User: The target is the archaeal DNA-directed RNA polymerase subunit Rpo11.

Target sequence: MSELKVEKKDKNHVEITFVGEDIAFVHAIRDIVSEEEEVEFAAVKQEHIEIGDPILIVKTKKGDPVAIVSKAAGKLSKQAADLAKSL

Starting minibinder: ESRLYGAAAFLILRRTPDGDDDGPRYTVLAIDVDEDGKLRVSAMRNLSAREARRIVRRLLRRARRLGPEERERAAAAFAAKIERLRRLLDESS

Structure prediction before any mutation:
Amino acid sequence: MSELKVEKKDKNHVEITFVGEDIAFVHAIRDIVSEEEEVEFAAVKQEHIEIGDPILIVKTKKGDPVAIVSKAAGKLSKQAADLAKSL
Amino acid sequence: ESRLYGAAAFLILRRTPDGDDDGPRYTVLAIDVDEDGKLRVSAMRNLSAREARRIVRRLLRRARRLGPEERERAAAAFAAKIERLRRLLDESS
């Protein structure tokens, strides 16, 4: 498991660097995060394709953006478990 | 190249918000567990709906050939990866 670098810009704005993670995985998290009504926007940034780690940017209207990201990750895990059971 | 273990697939539907003639784009995550029990997660991005359906169908057929124990093991390994991520996020709060 790679590491995270969490930069809390203010109470409603976080930038999370997913060190060594595939950008598509980070996009999956962003997609789920952006569905929450408390989220103003969510975006994925990567400055250098071969060098830079993907950065998830989340701004909320209300609520802790880190907690929302954590919740979104849990939804991914539930989807995987549900798929495994349905086969 | 031989794949002996199943994969879990995630279909993430993205709506195209404004008049995009290409339609929504999809990402499919494939979760594999190799013979050493090590988790591999891979992603296929920028898929059309047709491409995503084809890939998901193939992953599901492969997963069905394996058996419930292999599928549950892959899901459990992915759940462990997610739990570690959530713990790191909580520690940074």
């Amino acid at each position: 498991m790679s590491e995270l670098k969490v930069e809390k810009k203010d109470k409603n704005h976080v930038e999370i660097t997913f060190v060594g993670e595939d950008i598509a995985f980070v996009h999956a998290i962003r997609d789920i995060v952006s569905e929450e009504e408390e989220v103003e926007f969510a975006a994925v940034k990567q400055e250098h394709i071969e060098i830079g780690d993907p950065i998830l940017i989340v701004k909320t209207k209300k609520g802790d953006p880190v907690a929302i990201v954590s919740k979104a990750a849990g939804k991914l895990s539930k989807q995987a478990a549900d798929l495994a059971k349905s086969l | 190249e031989s794949r002996l273990y199943g994969a879990a697939a995630f279909l993430i539907l993205r709506r195209t918000p404004d008049g995009d003639d290409d339609g929504p784009r999809y990402t499919v995550l494939a979760i594999d567990v190799d013979e050493d029990g090590k988790l591999r997660v891979s992603a296929m991005r920028n898929l059309s709906a047709r491409e995503a359906r084809r890939i998901v169908r193939r992953l599901l057929r492969r997963a069905r050939r394996l058996g419930p124990e292999e599928r549950e093991r892959a899901a459990a390994a992915f759940a462990a990866k997610i739990e570690r991520l959530r713990r790191l996020l909580d520690e940074s709060s």

Model: None of these binders has been made or assayed; all structures and binding effects are predictions.

User: What does R45A/L60F/R86V/L89V do to the binder?

Model: Binder R45 grazes target H27, and L60 meets target L87. On helix 2, R86 hydrogen-bonds to target S70, while L89 nestles among target L4, V66, V69 and S70. The mutant is far inferior by the score, so the starting design remains the template. No reliable pose emerges; shortening the helix 2 side chains may loosen the fit.

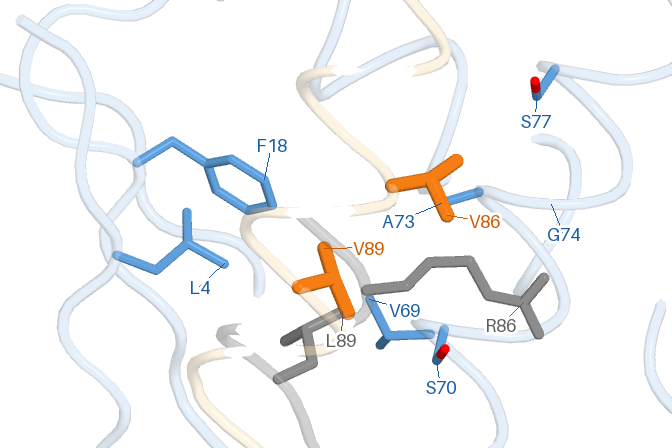
L89V and R86V near target L4, V69 and S70, with old side chains gray, new ones orange and target residues blue. Dashes in these pictures mark polar contacts in a single prediction; the description keeps to bonds found in a majority of the models.

User: And F10Y/R45E/R86V/L89I?

Model: Binder F10, on strand 1, has no stable partner; the others start as described. This mutant is inferior by the score. Y10 brushes target L83, and E45 pairs with target R30 but approaches the similarly charged D31. V86 lacks the hydrogen bond to target S70, and I89 misses target V66. Both repulsion and lost contacts could contribute.

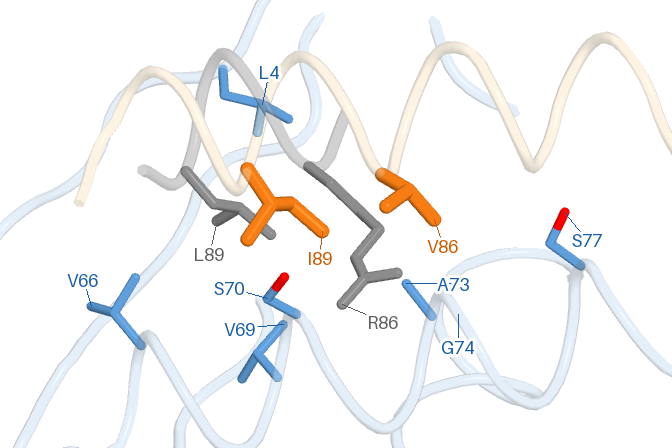
L89I and R86V beside target V66, S70 and A73.

User: What about I82F/R84D?

Model: On helix 2, I82 rests against target F25, A73 and S77, and R84 hydrogen-bonds to the backbone of target S2. By the score, the pair is inferior. F82 reaches target I29 and L76, D84 holds nothing, and binder F78 loses target F25 and L76, perhaps displaced by the new ring.

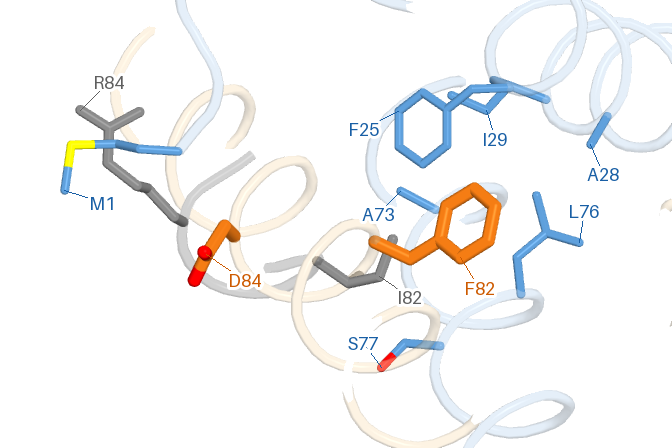
I82F and R84D with target M1, F25, I29 and L76.

User: How does F10L/L60M fare?

Model: F10 lacks a lasting contact, and L60, on helix 1, touches target L87. The mutant is about level with the template, which stays. L10 remains unengaged and M60 keeps the same partner, as might be expected of hydrophobic exchanges.

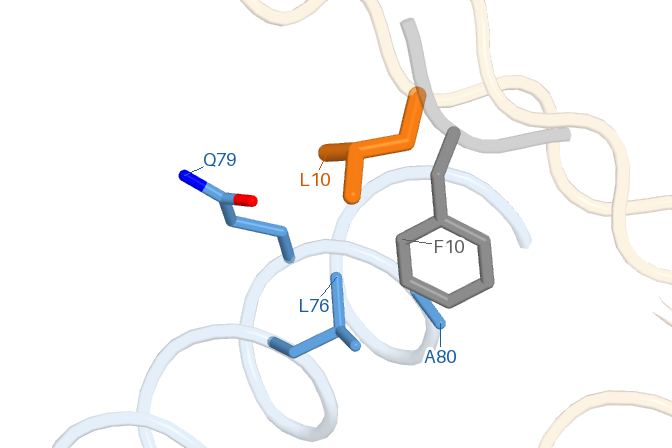
F10L near target L76, Q79 and A80.

User: And L85M/L89A?

Model: Binder L85 sits against target M1, L4, F18 and F25, one helical turn from binder L89 and its hydrophobic patch. The result is far inferior by the score, with no dependable pose. Alanine probably leaves a gap, and flexible methionine may fit less snugly, but their effects cannot be separated.

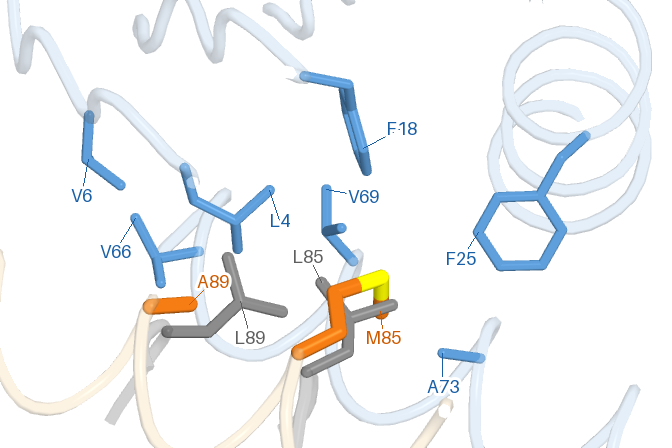
L85M and L89A among target L4, F18, F25 and V69.

User: What happens with K81M/R86T?

Model: Binder K81 forms a salt bridge with target E21 and leans on target F25; R86 bonds to target S70. The score marks this mutant as far inferior. Its placement is uncertain, though methionine cannot form a salt bridge and threonine may lack arginine's reach.

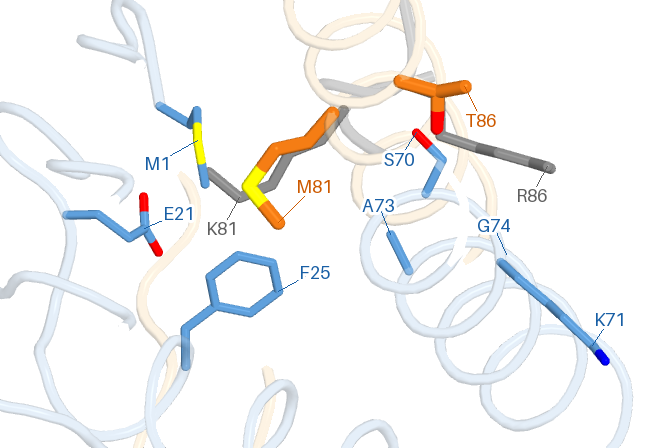
R86T and K81M with target E21, F25 and S70.

User: What about F10E/L60T?

Model: F10 has no regular partner, while L60 meets target L87. The score is essentially unchanged, and the template stays. E10 skims target L83 and T60 only grazes target L87, suggesting that both positions are peripheral here.

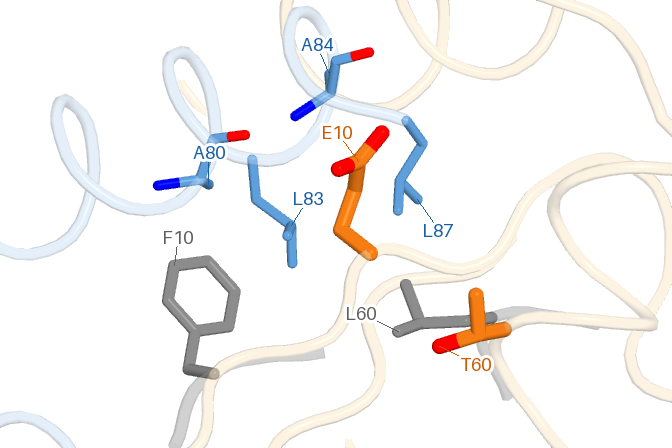
F10E and L60T near target L83 and L87, with the old binder overlaid on the new pose.

User: And S2E/R14F/A79T/E91A?

Model: Of these binder residues, only A79 reaches the target, brushing its S77. The mutant scores comparably and is not kept. T79 makes the same light contact and the others make no stable ones, which likely explains the tie.

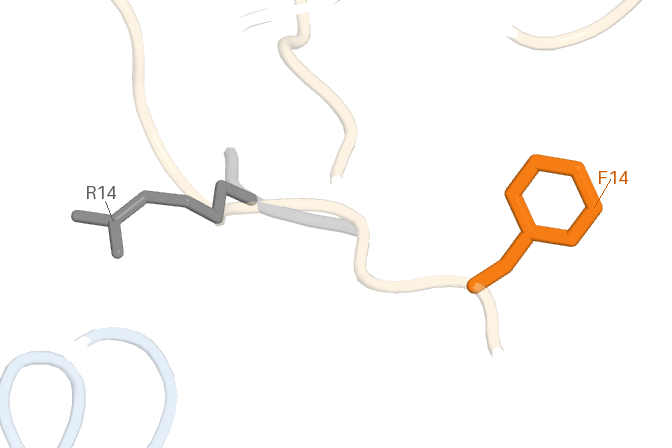
R14F, with the old binder overlaid on the new pose and no target residue close enough to draw.

User: How about R14I/T27S?

Model: Neither R14, on strand 1, nor T27, on strand 2, consistently touches the target. This pair is superior by the score and becomes the template. I14 lies against target A28 and I32, S27 hydrogen-bonds to target D31, and binder L11 and I12 gain contacts. Isoleucine plausibly suits this nonpolar patch, which F14 did not engage, though serine may share the credit.

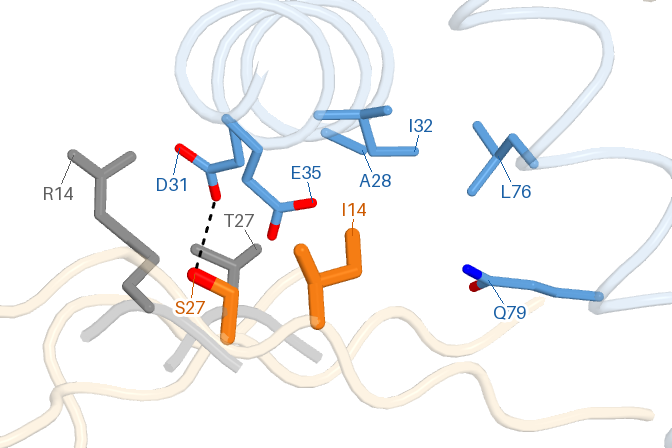
R14I and T27S by target A28, D31 and I32, with the old binder overlaid on the new pose.

User: What does A75V/K81P/R84N/L85Q do?

Model: A75 lightly touches target A80, A81 and A84. K81 pairs with target E21, R84 bonds to target S2, and L85 covers target L4, F18 and F25. The mutant is far inferior by the score and has no trustworthy pose. Proline probably disrupts helix 2, while glutamine brings a polar group to a greasy site.

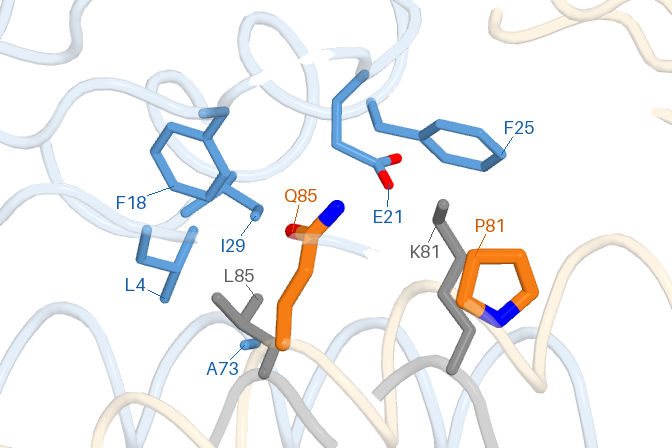
L85Q and K81P with target L4, F18, E21 and F25.

User: And I12L/L39V/V41M/S92D?

Model: I12 contacts target L76, Q79 and A80, and S92 meets target V6. On strand 3, L39 is unengaged and V41 touches target F25. The score hardly moves, so the template stands. L12 and D92 keep those partners, M41 adds target D22, and V39 grazes it. Binder L29 loses target A28, possibly offsetting the gain.

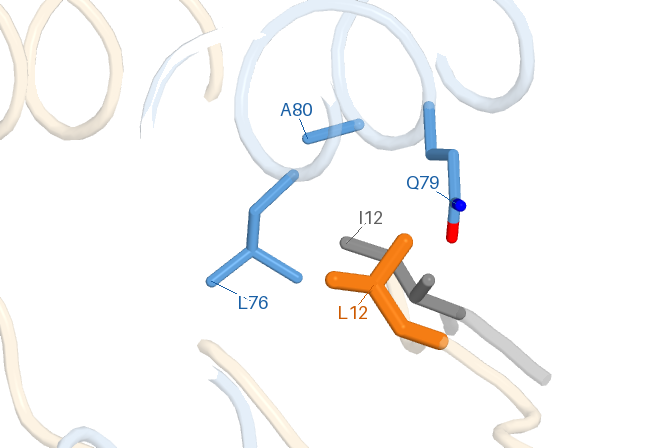
I12L against target L76, Q79 and A80.

User: What about L11V/T16S?

Model: L11 rests on target L83, and loop residue T16 on target D31. This mutant is roughly equivalent and is not adopted. Both smaller side chains make lighter contact, while binder P17 settles against target D31 and S34, perhaps compensating.

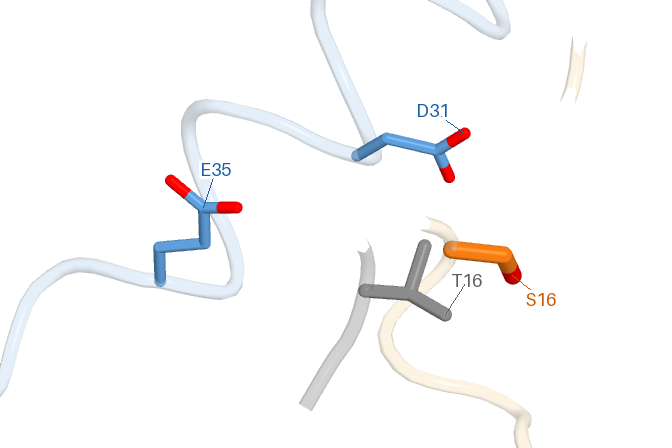
T16S near target D31 and E35.

User: How does K81Q/L89H fare?

Model: K81 has its salt bridge to target E21, and L89 its seat among target L4, V66, V69 and S70. By the score, the mutant is far inferior. Q81 trades the bridge for a hydrogen bond, H89 shifts to target A67, and binder R71 loses target L87. Polar histidine seems ill suited to leucine's site, though the lost charge may matter too.

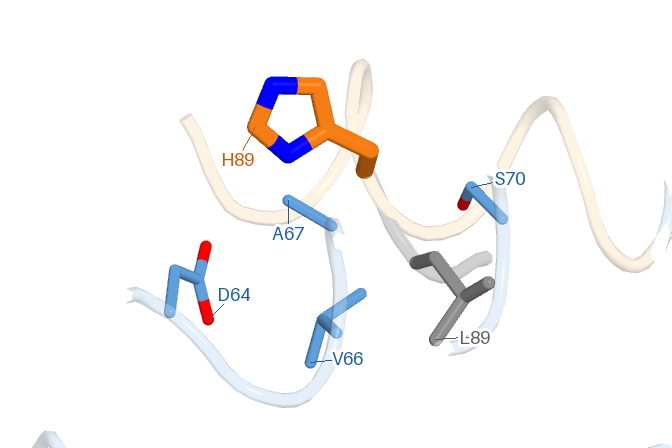
L89H near target V66, A67 and S70, with the old binder overlaid on the new pose.

User: And I31M/L85F?

Model: I31, on strand 2, just reaches target A80; L85 contacts target L4, F18 and F25. The pair proves inferior by the score. Yet M31 sits more firmly on target A80, and F85 adds target S2 and E21, so the contacts do not explain the decline.

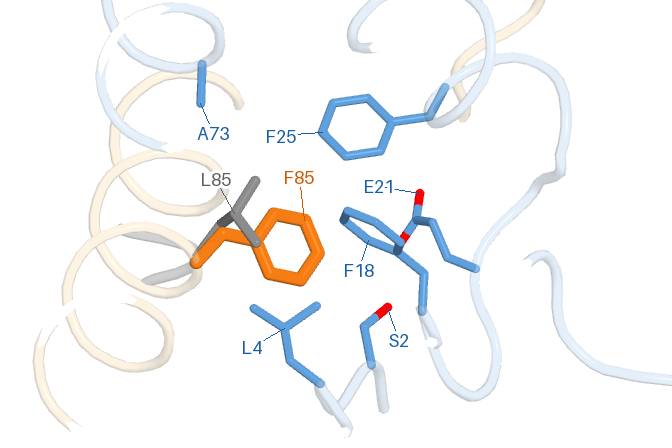
L85F among target S2, L4, F18, E21 and F25.

User: What happens with V41M/E91V?

Model: V41 touches target F25, and E91 has no stable partner. The mutant is superior by the score and is carried forward as the template. M41 spans target D22 and F25, V91 stays unengaged, and binder L11 and I12 lose contacts. Methionine's reach may help, but the earlier mutant containing V41M only tied, so the cause is uncertain.

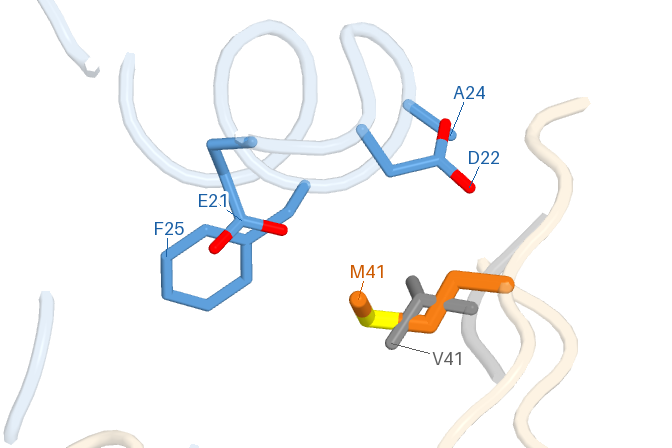
V41M beside target D22 and F25.

User: And P17A/A43I/P68L/A79I?

Model: Neither proline holds the target; A43 meets target A24, and A79 grazes target S77. Far superior by the score, this mutant becomes the template. In the loop, A17 makes backbone hydrogen bonds with target S34 and E35. On strand 3, I43 covers target A24, H27 and A28. On helix 2, L68 reaches target L87, which binder L60 releases, and I79 lies over target A80 and A81. Larger nonpolar side chains probably fill space above the target's alanines, and replacing proline frees a backbone amide, but no substitution is isolated.

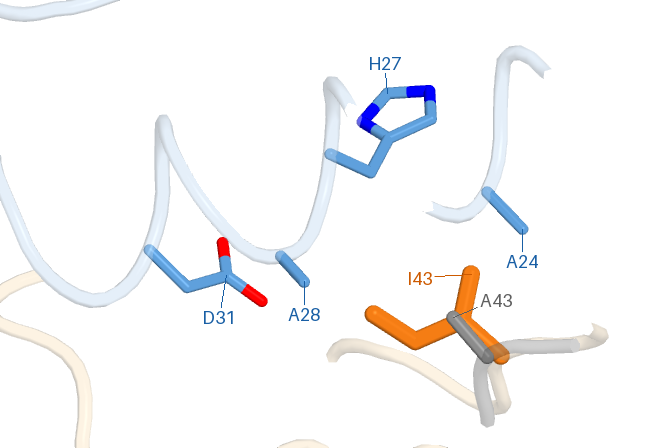
A43I against target A24, H27 and A28.

User: Which design is best overall?

Model: The one carrying R14I/P17A/T27S/V41M/A43I/P68L/A79I/E91V, which is far superior to the start by the score and has a confidently predicted interface.

Its sequence: ESRLYGAAAFLILIRTADGDDDGPRYSVLAIDVDEDGKLRMSIMRNLSAREARRIVRRLLRRARRLGLEERERAAAAFIAKIERLRRLLDVSS

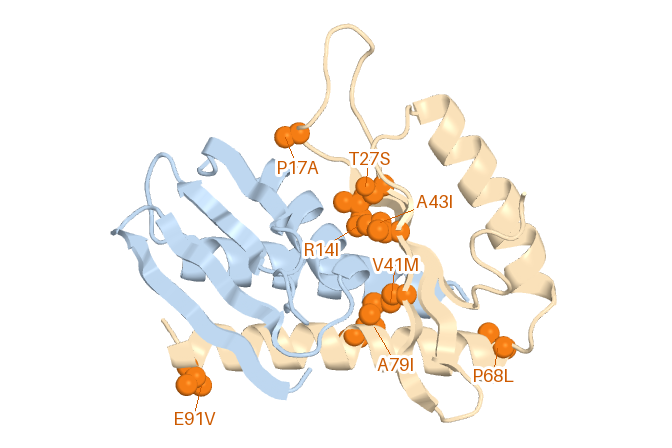
The final complex, with the target pale blue, the binder pale orange and side chains that differ from the start as orange spheres.

User: What does this target want from a binder?

Model: The predictions favor a hydrophobic face on helix 2: F78, I82 and L85 around target F25, and L89 against target L4, V66 and V69. Beside it they favor keeping K81, which pairs with target E21, along with R84 and R86.

They also favor extending the interface with nonpolar side chains: isoleucine at binder positions 14, 43 and 79, methionine at 41 and leucine at 68. Small residues add hydrogen bonds, S27 to target D31 and A17 to target S34 and E35. These gains come in groups, so individual credit is inferred.

The changes to avoid lie mainly along helix 2: shorter, beta-branched or polar replacements for leucines 85 and 89, aromatic rings at 82 or 85, a mid-helix proline, and loss of the basic side chains at 81, 84 and 86.